# Designing a minibinder against a Lacticaseibacillus HIRAN domain-containing protein

The target was a HIRAN domain-containing protein from Lacticaseibacillus.

Target sequence: MTNSDWTPKPIDPPAVPFHFDPTNPTPAPTLFPRPGQQDILLTNHHIAGTMHVDDPEHLLDALTLGQQLTLVREHNSHDAFATRIDSADGKKIGYVPKGDNTIFARLLDAGLLVYAKVTYWETRGKWPYIRADFYLRA

Starting binder sequence: SFEEIIKGFSKKQREIAKKMLEYVLKKGKNPEEAVDIAVALISAFIEAIREAAEKGDKEKVEELILFIRALVRLAIFLALQYEKKKKKEKKQ

Folding the sequences together gives this model.
Amino acid sequence: MTNSDWTPKPIDPPAVPFHFDPTNPTPAPTLFPRPGQQDILLTNHHIAGTMHVDDPEHLLDALTLGQQLTLVREHNSHDAFATRIDSADGKKIGYVPKGDNTIFARLLDAGLLVYAKVTYWETRGKWPYIRADFYLRA
Amino acid sequence: SFEEIIKGFSKKQREIAKKMLEYVLKKGKNPEEAVDIAVALISAFIEAIREAAEKGDKEKVEELILFIRALVRLAIFLALQYEKKKKKEKKQ
């Protein structure tokens, strides 16, 4: 009884169309803060696939610390949970790493707002290396 | 591991988080269902956070944030375990 006030009873999982639907990607969320809004830091990860963007040579040139990025579900025959990461202007930055992307994809498919903020970047050999904090907006 | 998922929680918070994570693992017949249950709990906790924030209950908001983080960590662990089993079964 003592934990019922703030630990609600579990609800059934969302229906199949919201659970896993690669043909209906989640729209880009609004990132402007609202009063009382909580931005929940989930984890810090590097961004995968940064050398496969349209212009990898200039990818790092425009980055700023704290730059907000959007997460977009992507149909991908190699990864059912593919989650693309875009700059605010819609340019592809890379992907959430495959080993860690399932929860992000399922949160997005459930209609929850997940986004990222750039925390660090450098050139590692030939590869653009970028790290970001990933947030869930409540 | 379970201890890594709840690292940094107070004693009271650890007990509640442990029951929550055990519920997810017991109700999930497999890792995929367990992740679905975790996402449903996260959704419910987001609603609880919004209510607590409107009431100015910062302690409850912070506690629910910790539980959401634990659920995300569990989901990542379960997804990695499922991928390992799927690859092992494919190679048999």

None of these binders was made or assayed, so all structures and binding effects are computed predictions.

## Step 1: I42V, R50Q and L80I

Together, the binder swaps I42V, R50Q and L80I were predicted to weaken binding. In helix 3, the smaller V42 still rested against target L107, while Q50 removed a positive charge near target R34. Position 80, in helix 4, still only grazed the target's G99–D100 loop. Reduced nonpolar bulk at position 42 may have outweighed the charge relief, but no swap was isolated. The starting design remained the current lead.

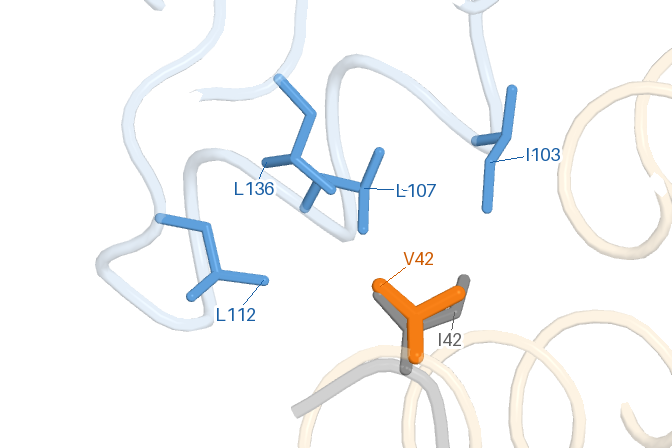
I42V near target I103, L107, L112 and L136, with the old side chain gray, the new one orange and target residues blue. Throughout, dashed lines are the polar contacts of just the one model drawn; the description keeps to bonds found in a majority of the models.

## Step 2: I46L

Computed binding went down with I46L, which was discarded. Both side chains reached from helix 3 to target L112, L136 and A138, although the binder shifted. Since the partners were unchanged, this nonpolar patch probably suited the branching of isoleucine better.

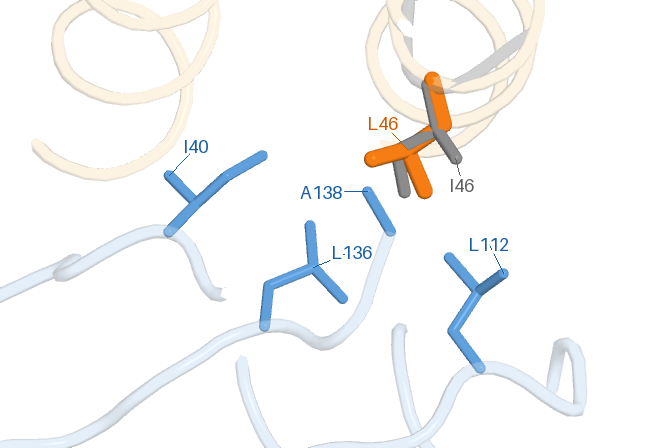
I46L near target I40, L112, L136 and A138.

## Step 3: S43E, I65M and A79Q

The calculation favored S43E, I65M and A79Q, and this design became the current lead. In helix 4, A79 had scarcely reached target T102. Q79 lay against target G99, D100 and T102 and hydrogen-bonded to the backbone of K98, N101 and T102, as a glutamine amide is well equipped to do. M65 added target Q38 to the existing I40 contact, while E43 stayed at the margin, near target A110 and L112. The new hydrogen bonds were a plausible contributor, but the gain belonged to the set.

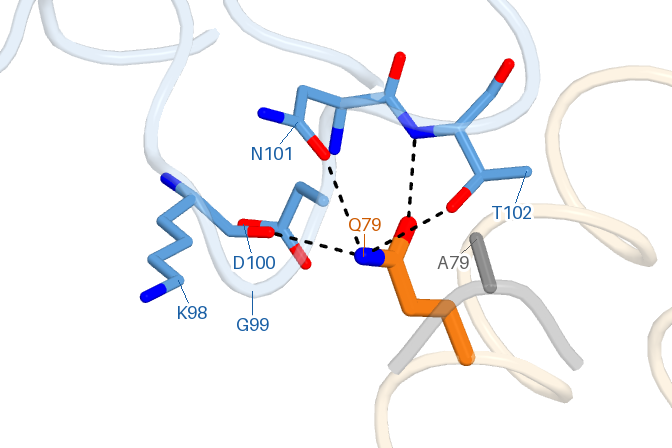
A79Q beside target K98, G99, D100, N101 and T102.

## Step 4: D57Q

D57Q left predicted binding about the same and was not kept. Neither residue at this binder loop position made steady contact with the target.

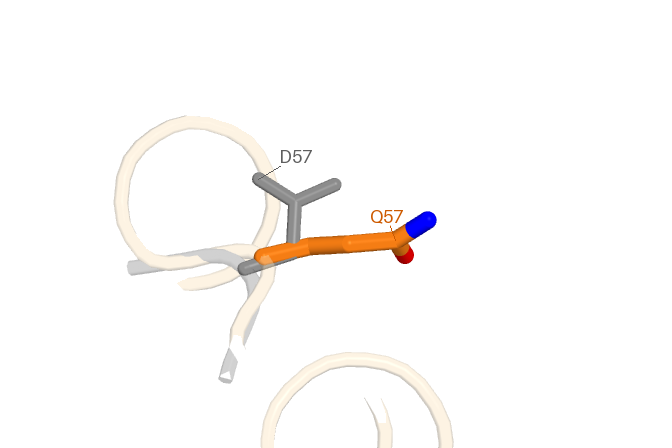
D57Q, with no target residue close enough to be drawn.

## Step 5: A38I

A38I was predicted to improve binding and joined the current lead. A38, in helix 3, had no lasting target contact, and I38 only brushed target I103. However, the binder shifted, bringing its V35 against target T102 and R106 and its Y23 against target I11. The larger side chain may therefore have acted indirectly, by changing how the helix sat.

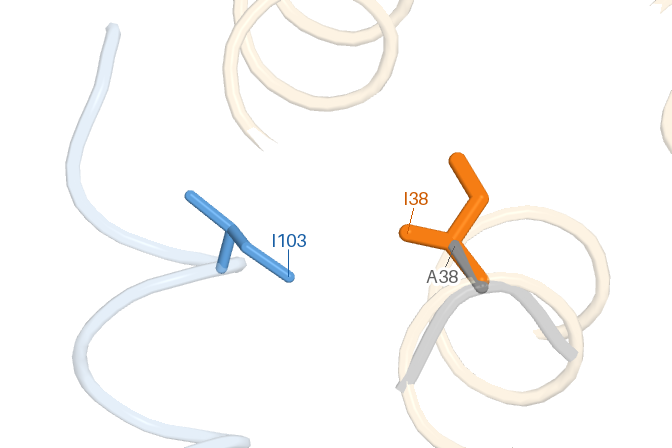
A38I near target I103.

## Step 6: A44E, A48F and M65A

Combining A44E, A48F and M65A made little difference to computed binding, and the current lead stood. Where the helix 3 alanines had made no steady contact, E44 hydrogen-bonded to target W6 and met K9, and F48 lay against target M1 and W6. A65 still reached target I40. The added contacts with the target's N-terminal segment either counted for little or were offset, perhaps by binder I76 leaving target F104.

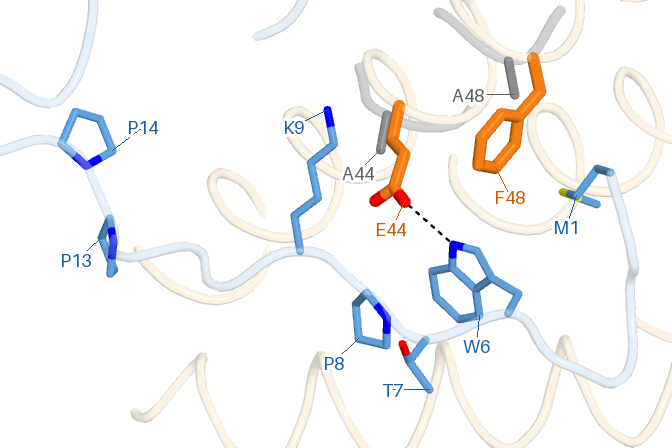
A44E and A48F beside the target's N-terminal segment, including M1, W6 and K9.

## Step 7: A34Q, V61I and Q79E

The calculation was indifferent to A34Q, V61I and Q79E, which were dropped. Position 34 stayed clear of the target, and I61 met target Q38 as valine had. E79 kept a hydrogen bond to target T102 but lost the backbone bonds, consistent with a carboxylate being unable to donate them. That this was tolerated suggested the Q79 network was not essential.

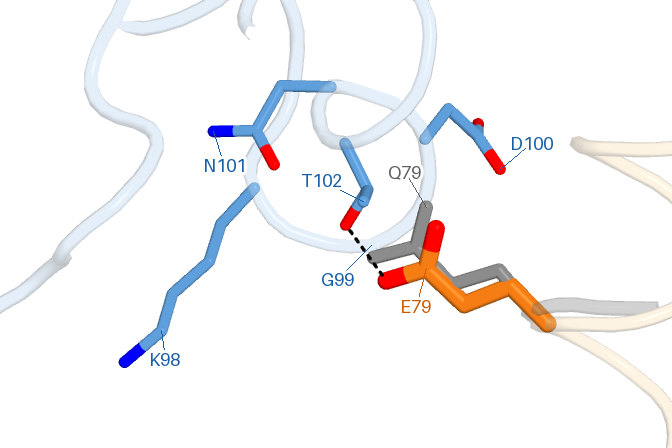
Q79E beside target residues K98 to T102.

## Step 8: D36L, I37F and R69N

D36L, I37F and R69N were predicted to impair binding severely and were rejected. In helix 3, L36 still touched target R106 but could not form the salt bridge that aspartate had. Position 37 remained out of contact. In helix 4, R69 had lain along target L41 and L42, whereas the shorter N69 hydrogen-bonded to their backbone. Losing the charge pair was a likely cost, though the shortened side chain at 69 or the bulkier F37 could also have contributed.

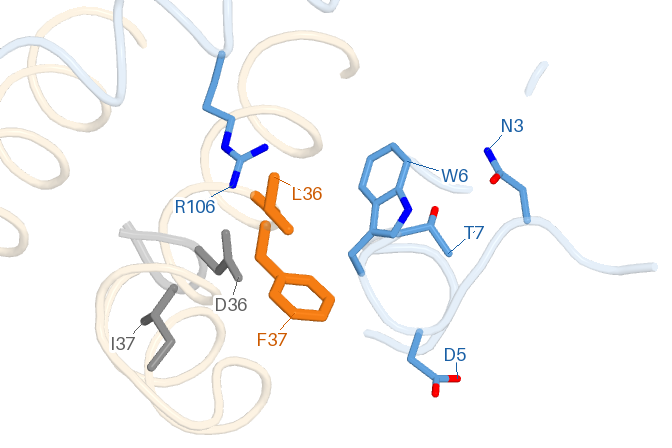
D36L and I37F near target N3, D5, W6, T7 and R106.

## Step 9: Y23R, E51S and R73K

Predicted binding held level with Y23R, E51S and R73K, so none was retained. R23, in helix 2, gave up the tyrosine's contact with target I11, and S51 lost a faint one with target H19. K73 skimmed target L42 and T43, engaging about as little as arginine had. The lost contacts appeared dispensable.

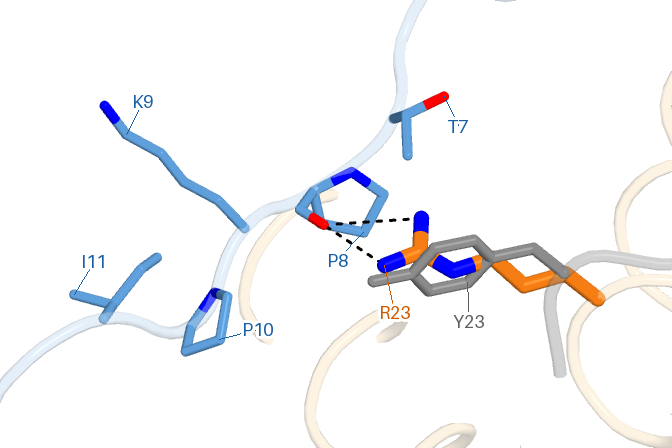
Y23R near target residues T7 to I11.

## Step 10: D36E, E54T and Q79M

D36E, E54T and Q79M were neutral in the calculation and were not adopted. E36 preserved the salt bridge to target R106, suggesting that either acid could serve, and position 54 stayed away from the target. M79 exchanged the glutamine's hydrogen bonds for simple contact with target T102, again implying that those bonds could be spared.

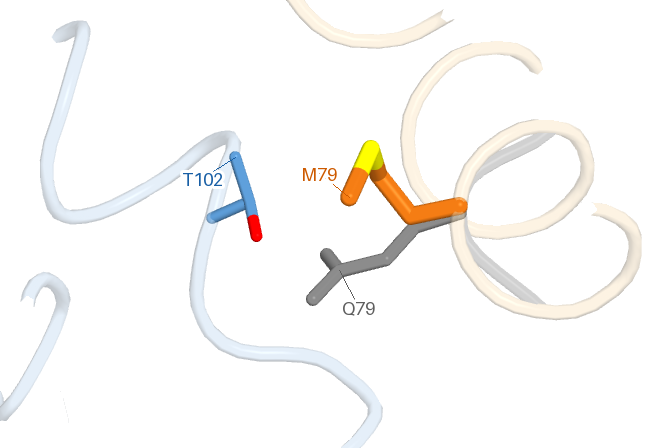
Q79M beside target T102.

## Step 11: F67L

F67L had no clear effect on computed binding and was set aside. In helix 4, L67 reached target F20, where phenylalanine had made no steady contact in the current lead. Binder Y23 and V35 meanwhile lost contact with target I11 and T102, respectively, possibly cancelling any gain.

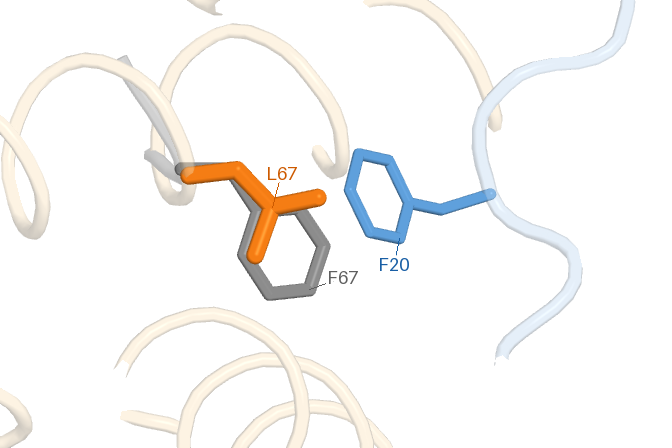
F67L beside target F20.

## Step 12: A48I

With A48I, predicted binding was essentially unchanged, as was the current lead. Neither side chain engaged the target consistently, so the extra nonpolar surface apparently went unused.

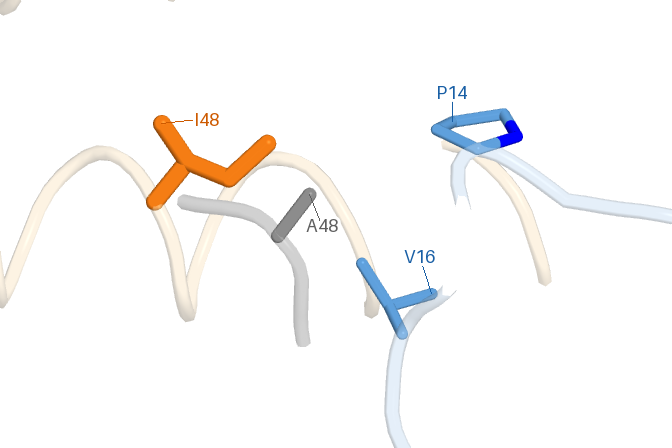
A48I near target P14 and V16.

## Step 13: E54K, R73Q and I76M

E54K, R73Q and I76M were predicted to strengthen binding and were carried forward as the current lead. R73 had only grazed target L42, whereas Q73 hydrogen-bonded to its backbone, a natural partner for an amide along a strand. The longer, flexible M76 kept target D100 and F104 and also reached T43. K54 made no steady contact. The helix 4 swaps offered the most direct explanation, though their effects were not separated.

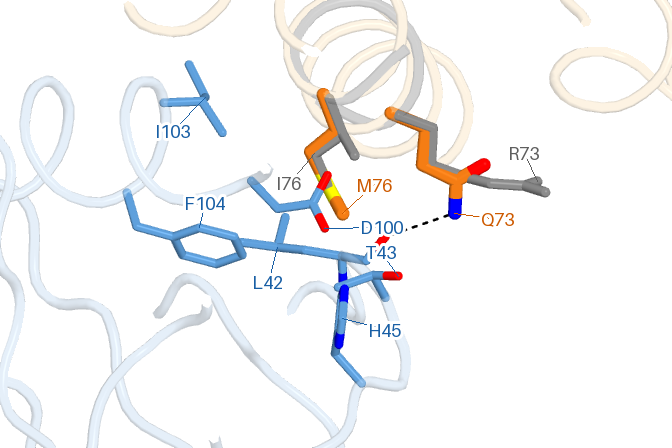
I76M and R73Q near target L42, T43, H45, D100, I103 and F104.

## Step 14: E32D

Computed binding hardly moved with E32D, which was not kept. E32, in helix 3, had lightly touched target F81 and R106, and the shorter D32 brushed only R106. Neither acid formed a salt bridge there.

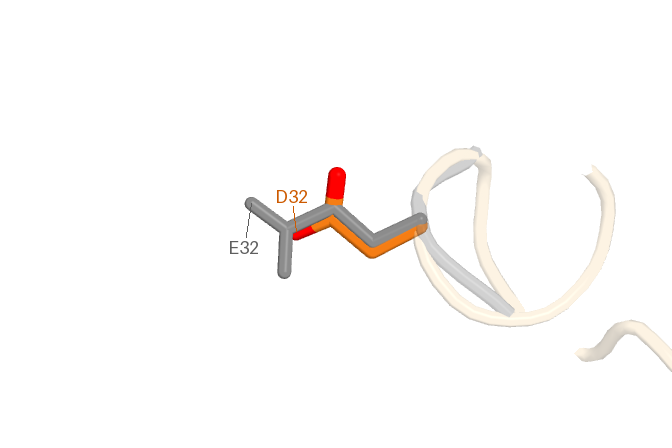
E32D, with no target residue close enough to be drawn.

## Step 15: I68M

The calculation disfavored I68M, and isoleucine was retained. M68, in helix 4, still met target I40, but the binder shifted: its V35 lost target I103, and its V39 lost target R106 and L107. Those contacts had also vanished harmlessly in step 14, so they did not explain the result alone. A compact, branched side chain may simply have fitted better against I40.

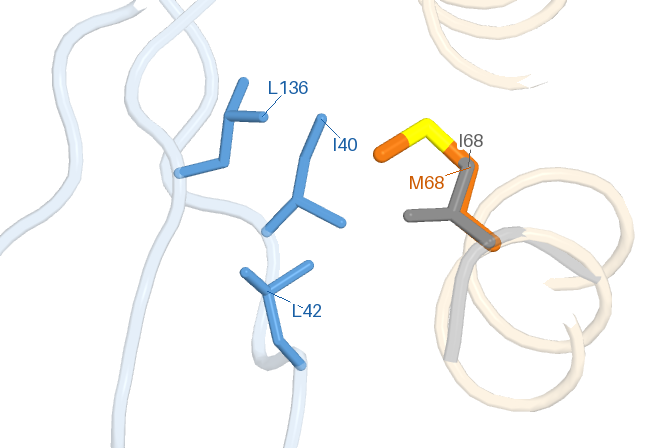
I68M near target I40, L42 and L136.

## Step 16: M65K, M76L and L80R

M65K, M76L and L80R produced no appreciable change in predicted binding, and the current lead stayed. K65 kept contact with target Q38 and I40 and added hydrogen bonds to Q38 and the D39 backbone. L76 traded target F104 for I103, and R80 formed a salt bridge with target D100, where leucine had merely skimmed G99. The new polar bonds may have done little more than repay the cost of displacing water.

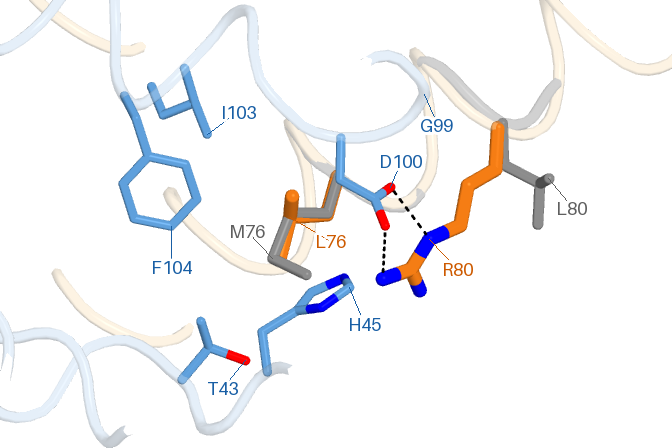
M76L and L80R near target T43, G99, D100, I103 and F104.

## Step 17: E32N, I49V and L80I

The calculation neither favored nor disfavored E32N, I49V and L80I, and they were dropped. N32 stayed peripheral, near target W6 and R106. V49 and I80 turned glancing contacts into closer ones, with target Q38 and D100 respectively, but these polar partners probably offered little to nonpolar side chains.

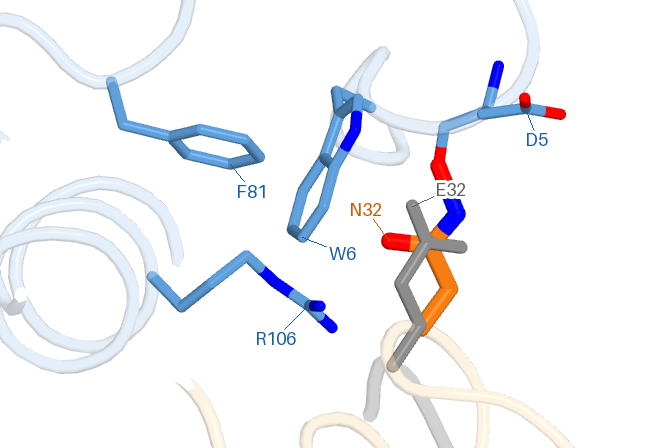
E32N near target D5, W6, F81 and R106.

## Step 18: E32M, A75H and L80I

Computed binding stayed about level after E32M, A75H and L80I, which were not retained. M32 settled against target F81 and T102, H75 added target T102 to the alanine's I103 contact, and I80 again met target D100. Binder V39 lost target L107. The contacts did not show why the broader interface brought no gain.

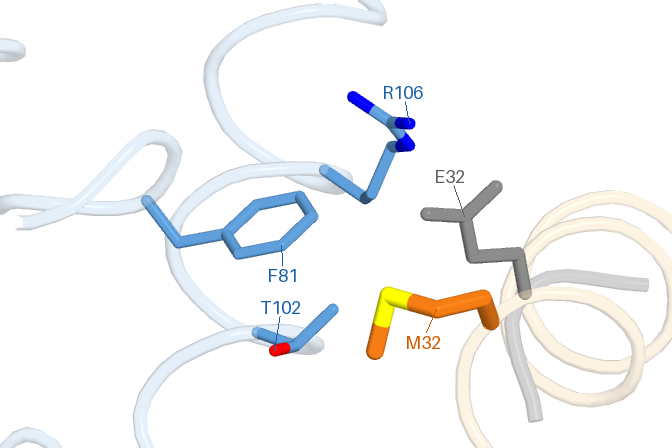
E32M near target F81, T102 and R106.

## Step 19: I37V, E43Q and M76L

I37V, E43Q and M76L were predicted to leave binding much as it was and were not adopted. V37 remained off the interface, and Q43 skirted target A110 and L112 as glutamate had, suggesting that the charge mattered little. L76 again kept target T43 and D100 while exchanging F104 for I103, so leucine appeared to be a workable substitute.

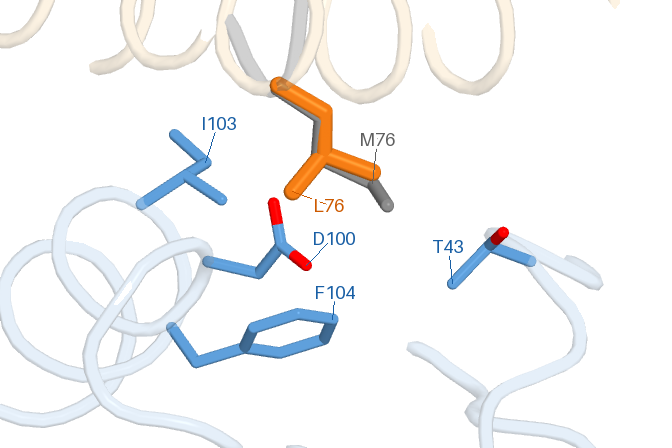
M76L near target T43, D100, I103 and F104.

## The final design

The best design came from step 13 and carried A38I, S43E, E54K, I65M, R73Q, I76M and A79Q. Its predicted binding was far stronger than that of the starting design, and its interface was modelled with confidence.

Final binder sequence: SFEEIIKGFSKKQREIAKKMLEYVLKKGKNPEEAVDIIVALIEAFIEAIREAAKKGDKEKVEELMLFIRALVQLAMFLQLQYEKKKKKEKKQ

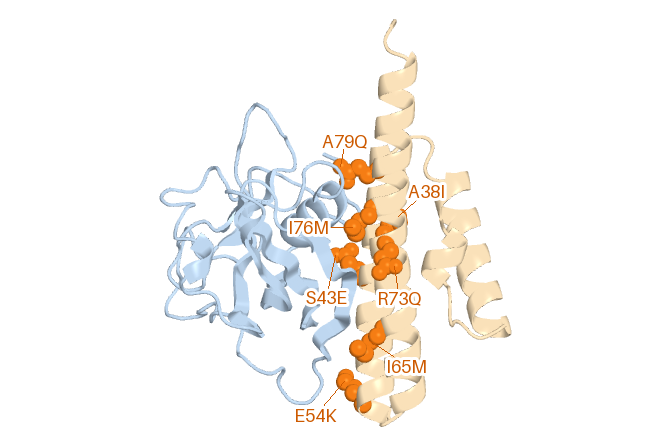
The final complex, with the target pale blue, the binder pale orange and side chains that differ from the start as orange spheres.

## What the predictions favor

The predictions favored a largely nonpolar face on binder helices 3 and 4. Binder V35, V39, I42 and A75 covered the target helix around I103, R106 and L107. Binder I46 met target L112, L136 and A138, while V61, M65, I68, R69 and V72 followed the target strand from Q38 to L42. Shape mattered as well as hydrophobicity: isoleucine was preferred to leucine at 46, to methionine at 68 and to alanine at 38.

Around this core, the favored designs had an acid at binder position 36 facing target R106, Q73 bonding to the target L42 backbone, methionine or leucine at 76 near target T43 and D100, and Q79 at target K98–T102. These preferences came from combined swaps, and positions 65 and 79 tolerated varied replacements.

The calculations argued against reshaping I46 or I68, against the set that shrank I42, and most strongly against the set that removed the acid at 36 and shortened R69. Extra contacts with the target's N-terminal segment, or from binder positions 32 and 80, brought no predicted gain in the combinations tried.